Designing a minibinder against a Fur family zinc uptake regulator

The target, a Fur family zinc uptake transcriptional regulator from Pseudoteredinibacter, or possibly one domain of it: MLSKMDAPAAHPDHDHQACIDAALNTARELCREKQQKLTKTREKVLRLIWDSHRPVGAYTIMDSLAEGEQKRIAPPTVYRALDFLLELGLIHRINSLNAYIGCQDPSHEHHCYFLICTSCNLAIEVDPGGFQGAVGKLQKNSGFDIRQQNMELSGMCQHCLETAGD

The starting binder, a 69-residue minibinder: GKFIEKAFKEMRKEFGKRFTEKDMNFIVKGIKNNPELVEEWVEEMKEDFPEEMVEKFKKIFERLRKILQ

Folding the sequences together gives this model.
Amino acid sequence: MLSKMDAPAAHPDHDHQACIDAALNTARELCREKQQKLTKTREKVLRLIWDSHRPVGAYTIMDSLAEGEQKRIAPPTVYRALDFLLELGLIHRINSLNAYIGCQDPSHEHHCYFLICTSCNLAIEVDPGGFQGAVGKLQKNSGFDIRQQNMELSGMCQHCLETAGD
Amino acid sequence: GKFIEKAFKEMRKEFGKRFTEKDMNFIVKGIKNNPELVEEWVEEMKEDFPEEMVEKFKKIFERLRKILQ
């Protein structure tokens, strides 16, 4: 049955290669605009992070780079590449997992809201929705100029809930 | 030894707390098992780091290689 399950899904997991290609093209365009160089290592790191859409730690990235080229990239170089990608907004860090995911909309600032499944480690970036209203009130009442928001919400994704259900 | 500890502190200065003893062990074992990695690592770094930082890491890696012979 190809009913509603074939409807457009917001989550990129279903067309992985197209999502990777789009992310790489966005990275190339952003680098061009900012007169930054998307080096071979930076591109490989970005590709590895997008490969599964689950958060990927630095050591997994290091191991994957070594496997593909039979040489090892030193940790400083991997961390430098991660900083570059974070600075450009091409990836996000999931602090609670000490891991990284690809950013689905690099032009979208100030909104690092994540849902994290404690069962399968699925991590999705979400629109803050009504939280922006609350943040706006906090900004108004405090006098702060809030320039960065990070929120990680842990729970169980729909798939894991259905698998664990009665 | 003492230079490995100094090298670790230098890496922590550049990368903060995310650079751990596991990362330092990765570097030490890599150099010990395959000394040619130093040249490969330095060449890769030239693309991503400023020249002065590349020179700093090069000196650290070369000194580690001599110590680990």

The site centres on a target helix bearing P75, P76, T77, Y79, R80 and D83, preceded by a loop from K71 to A74. Target Y59 and M62 lie on one side, and T39, T41 and R42 on the other. All structures and binding effects here come from computer prediction, not from experiment. Mutations always refer to the binder, and each step is compared with the running best, initially the starting binder.

1. Do L37D and E44Q, both in helix 3, strengthen or weaken the predicted complex? They weaken it. E44 hydrogen-bonds to target T41 and rests against I73, whereas Q44 only grazes R72 and I73. D37 merely brushes R72, where leucine had no steady contact. Binder E47 also loses its salt bridge to target K37. Neither mutation is kept, and their effects cannot be separated.

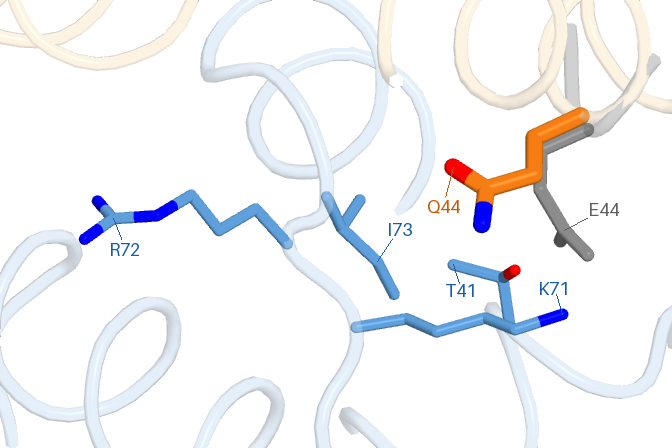
E44Q near target T41, R72 and I73, with the old side chain gray, the new one orange and target residues blue. The close-ups each come from a single predicted structure, whose polar contacts are dashed; the description keeps to bonds found in a majority of the models.

2. Is this binder improved by E47D? It appears not; predicted binding hardly changes. The shorter helix 3 side chain exchanges the salt bridge with target K37 for packing against T39, suggesting that the bridge is replaceable. E47 stays.

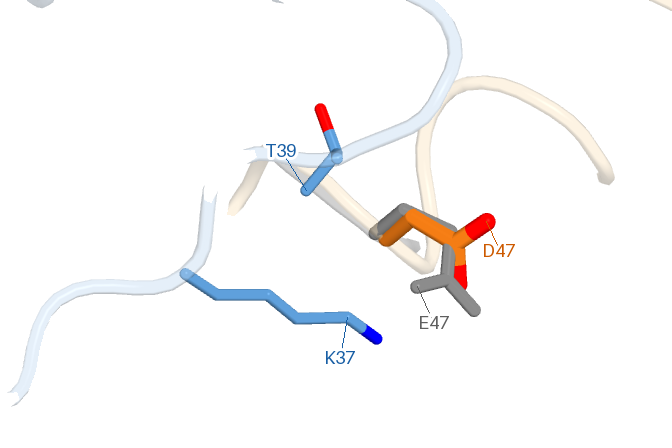
E47D with target K37 and T39.

3. What does F26W do to predicted affinity? It lowers it. On helix 2, phenylalanine lies against target R72 and P75. Tryptophan keeps P75 but trades R72 for M62, and its larger ring may fit this space less well. F26 stays.

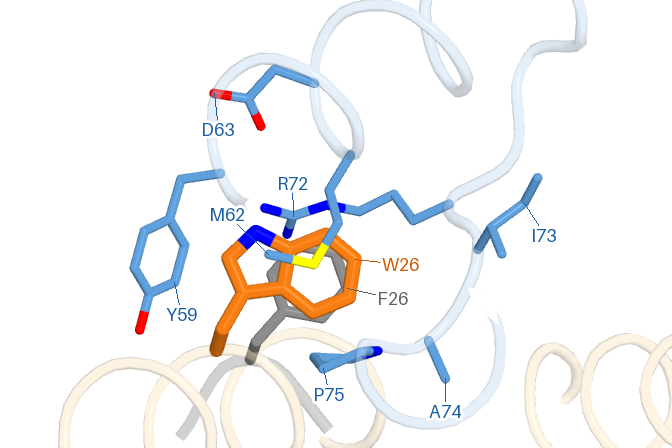
F26W with target M62, R72 and P75.

4. True or false: the R18W, W41G, E44T variant and the running best are predicted to bind about equally? False; the variant fares far worse, with no reliable pose. Binder R18, in a loop, pairs with target D83. W41, in helix 3, hydrogen-bonds to the R72 backbone and covers I73 and A74, while E44 bonds to T41. Replacing all these side chains plausibly removes too much, and the variant is dropped.

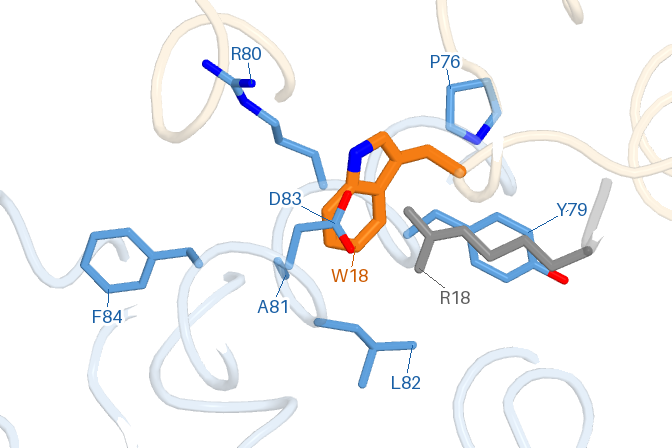
R18W near target Y79 and D83, with the variant laid onto the earlier design's pose.

5. Does D48E reduce predicted binding? No, it increases it. This helix 3 acid keeps its hydrogen bond to target T39 and its salt bridge to R42, and now also packs against R80. The extra methylene probably helps it span these partners. D48E joins the running best.

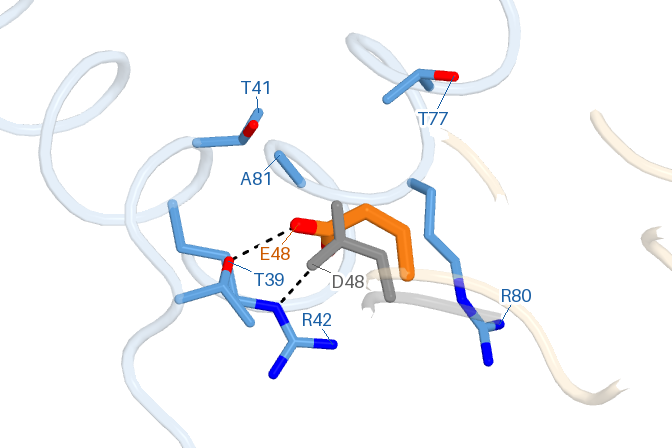
D48E with target T39, R42 and R80.

6. For predicted binding, is the R18Y, F49Y variant an upgrade or a downgrade? A large downgrade. Y18 reaches target R93 but cannot form a salt bridge with D83. In the loop after helix 3, Y49 gains a hydrogen bond to the target P76 backbone but loses phenylalanine's contact with T77. Either could be responsible, and both are discarded.

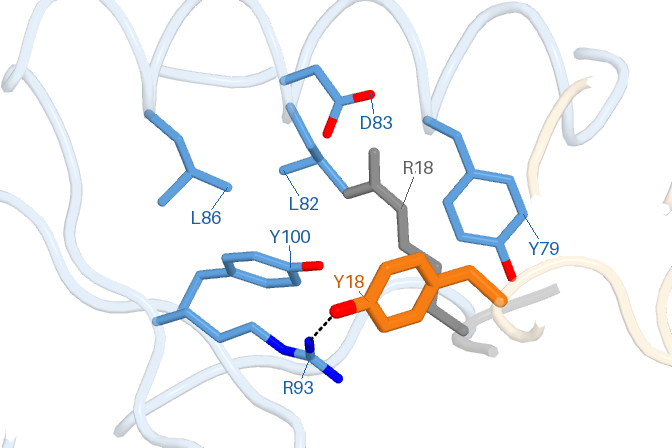
R18Y with target Y79, D83 and R93.

7. Do K22N, F26E and F49R strengthen or weaken the modelled complex? They weaken it greatly, leaving no trustworthy pose. Binder K22 leans on target Y59, F26 on P75, and F49 on P76, T77 and R80. Charges replacing both aromatic rings probably suit the prolines badly, and R49 could repel target R80. None is kept.

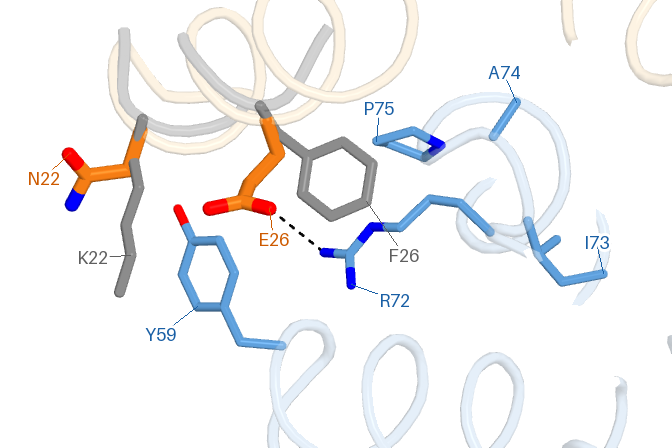
F26E and K22N with target Y59, R72 and P75.

8. Is this binder improved by G30S? It appears not; predicted binding stays about level. Neither glycine nor serine at this helix 2 position touches the target steadily, which may explain the tolerance. G30 stays.

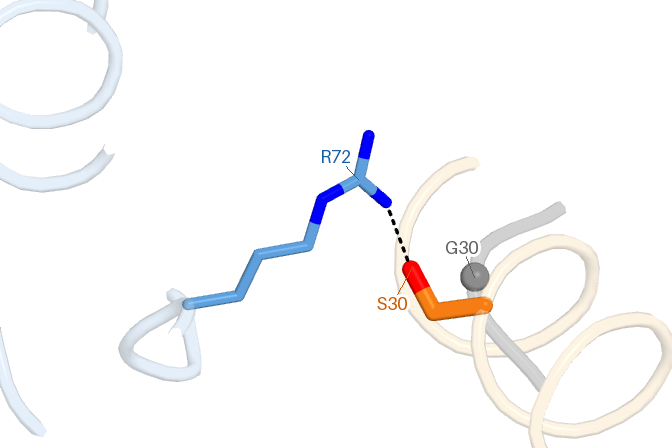
G30S with target R72.

9. What do M45H and E48Q do to predicted affinity? They lower it sharply, and no dependable pose emerges. Helix 3 swaps the greasy methionine on target P76 for a more polar ring and loses the charge that pairs with R42. Both changes could hurt, and both are dropped.

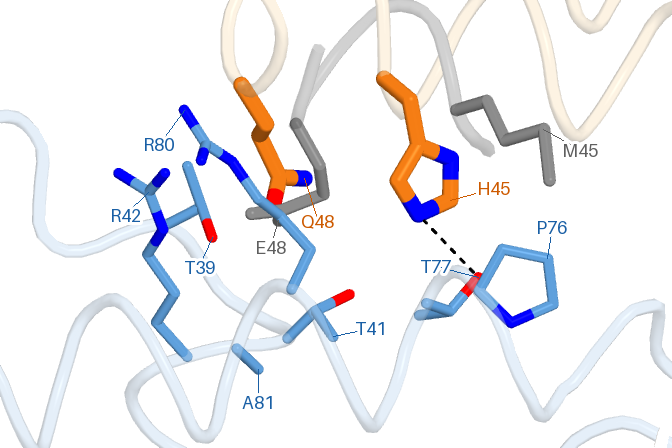
E48Q and M45H with target T39, R42, P76 and R80.

10. True or false: the R18D, D23Y, M45W variant is predicted to bind about as well as the running best? False; it fares far worse and finds no convincing pose. Binder D23, on helix 2, hydrogen-bonds to target Y59 and Y79, an arrangement a bulky ring is unlikely to preserve. D18 would put an acid near target D83, and W45 may crowd P76. All are discarded.

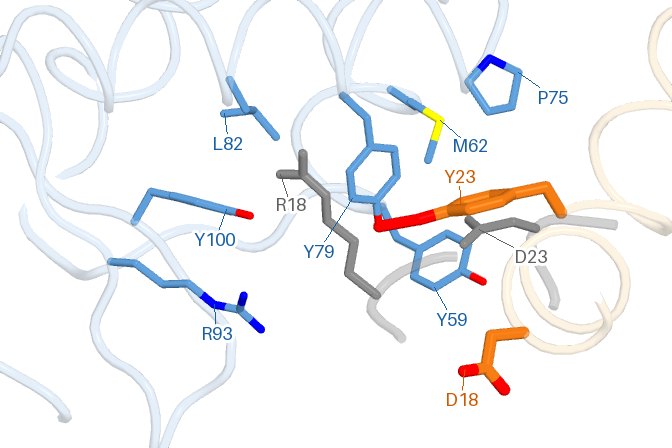
D23Y and R18D with target Y59, P75 and Y79.

11. Do F19L and I27K reduce predicted binding? Yes, greatly. Binder loop residue 19 shifts from target P76 to Y79. On helix 2, I27 covers P75 and P76, but lysine touches only P75, and binder D23 loses its hydrogen bonding to Y59. A charge on this nonpolar patch may unsettle the pose. Neither mutation is kept.

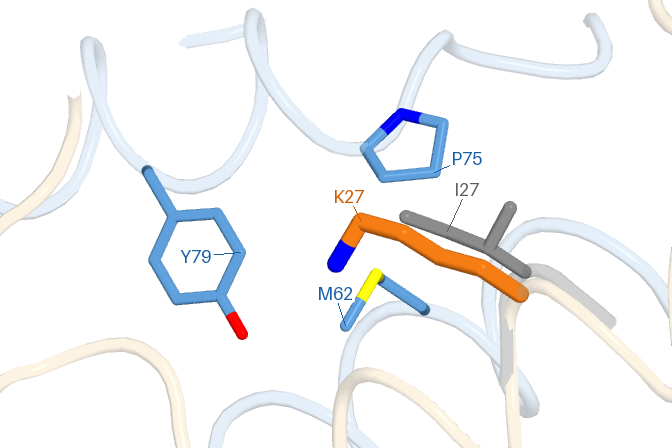
I27K near target P75 and Y79, with the old binder laid onto the new pose.

12. Is R18N an upgrade or a downgrade for predicted binding? A downgrade. Arginine lies against target Y79 and pairs with D83, whereas the short, neutral asparagine scarcely reaches either. This isolated change suggests that length and positive charge are useful here, despite the nearby target R93. R18 stays.

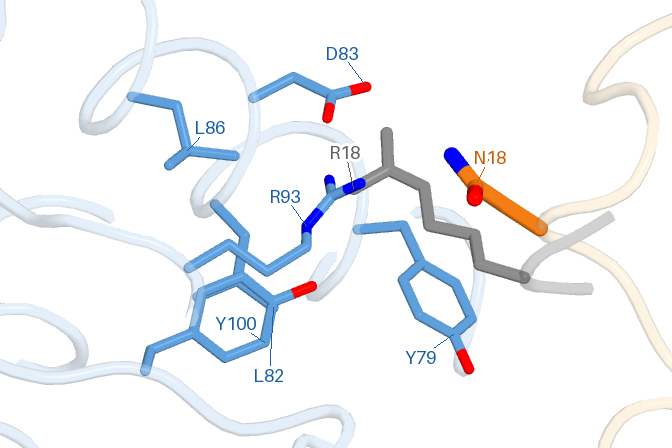
R18N with target Y79, D83 and R93.

13. Does I27F strengthen or weaken the predicted complex? It weakens it. Phenylalanine retains target P75 and P76 and adds A74, so lost contacts do not explain the result. The compact isoleucine may simply fit the prolines better, and it stays.

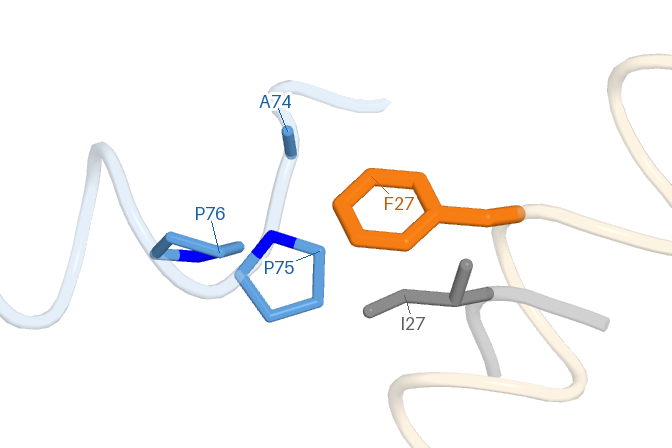
I27F with target A74, P75 and P76.

14. Is this binder improved by G1S and K22R? It appears so, according to the prediction. Position 1 has no steady target contact either way, and R22 rests on target Y59 as lysine did. Arginine's flat guanidinium may suit the ring better, but the contacts do not explain the gain. Both mutations carry forward.

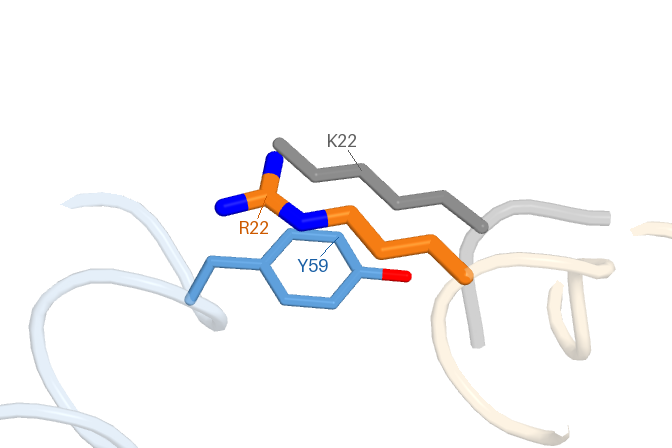
K22R with target Y59.

15. What do E47R and E48Q do to predicted affinity? They lower it. R47 loses the salt bridge to target K37 and only skims T39. Q48 hydrogen-bonds to T39 and R42 but has no charge to pair with R42. Making this end of helix 3 more positive probably suits its basic surroundings poorly. Both are dropped.

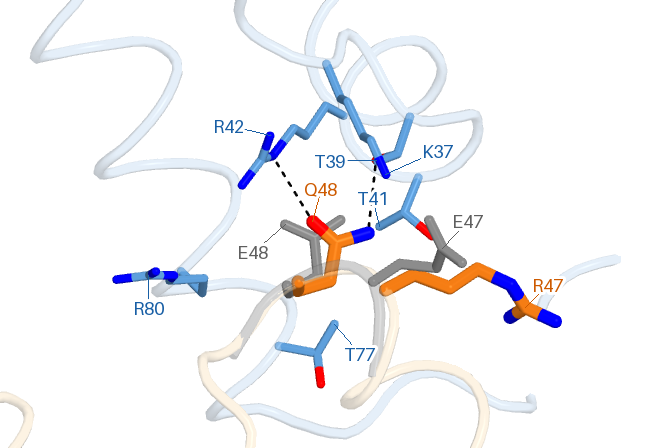
E48Q and E47R with target K37, T39, R42 and R80.

16. True or false: the N33E, N34E, E44D variant and the running best are predicted to bind about equally? False; the variant binds better in the model. The asparagines, at the end of helix 2 and in the next loop, had no steady target contact. Now E33 forms a salt bridge with target R72, and E34 with K71. Position 44 touches the target only lightly before and after. The new charge pairs are the likeliest cause, though untested alone, and all three mutations carry forward.

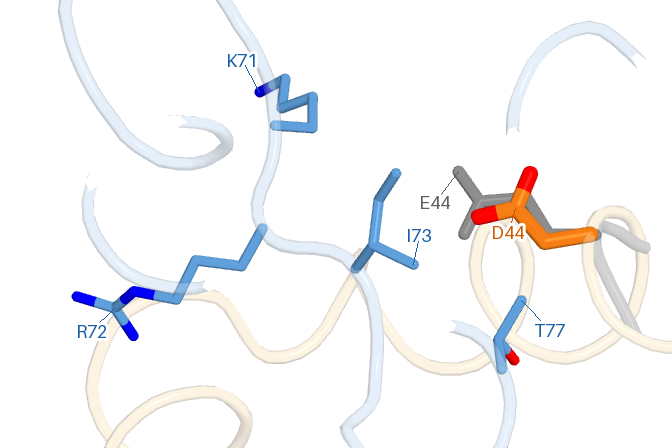
E44D with target K71, R72, I73 and T77.

17. Do F26L and E47P reduce predicted binding? No, they increase it. L26 keeps target P75 and trades M62 and R72 for Y59, while binder M11, F15 and F19 gain packing on P76 or Y79. P47 gives up the K37 salt bridge and just brushes T39. A smaller residue at 26 may let the binder seat better, though the proline could also contribute. Both are kept.

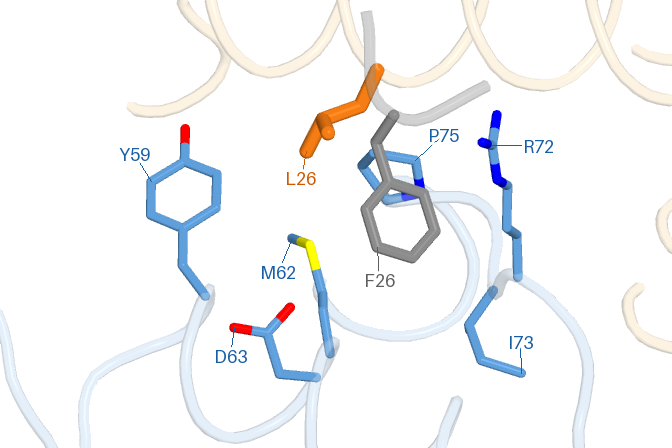
F26L with target Y59, M62, R72 and P75.

The best design overall carries G1S, K22R, F26L, N33E, N34E, E44D, E47P and D48E, and is predicted to bind far better than the starting binder, with a confidently modelled interface: SKFIEKAFKEMRKEFGKRFTERDMNLIVKGIKEEPELVEEWVEDMKPEFPEEMVEKFKKIFERLRKILQ

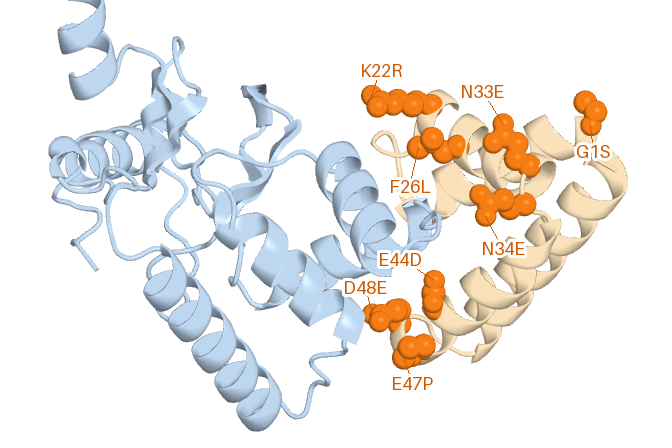
The whole final complex, with the target pale blue, the binder pale orange and side chains that differ from the start as orange spheres.

The predictions favor a nonpolar cover over target P75 and P76, supplied by binder M11, F15, F19, L26, I27, M45, F49 and F57, with compact aliphatic side chains at 26 and 27. Beside it, binder D23 hydrogen-bonds to target Y59 and Y79, R22 rests on Y59, and W41 lies along the target loop from R72 to A74.

Around the rim, they favor complementary charges: arginine at binder 18 for target D83, glutamate at 48 for R42, and acids facing the basic loop. In the final model, binder E33 and E34 pair with target R72, and E40 and D44 with K71. Binder position 47 does not appear to need its salt bridge.

They argue against larger rings at 26 or 27 and against giving up R18. On weaker evidence, from combined mutations, they also disfavor charged or polar groups against the prolines, neutralizing E48, and replacing D23 or W41.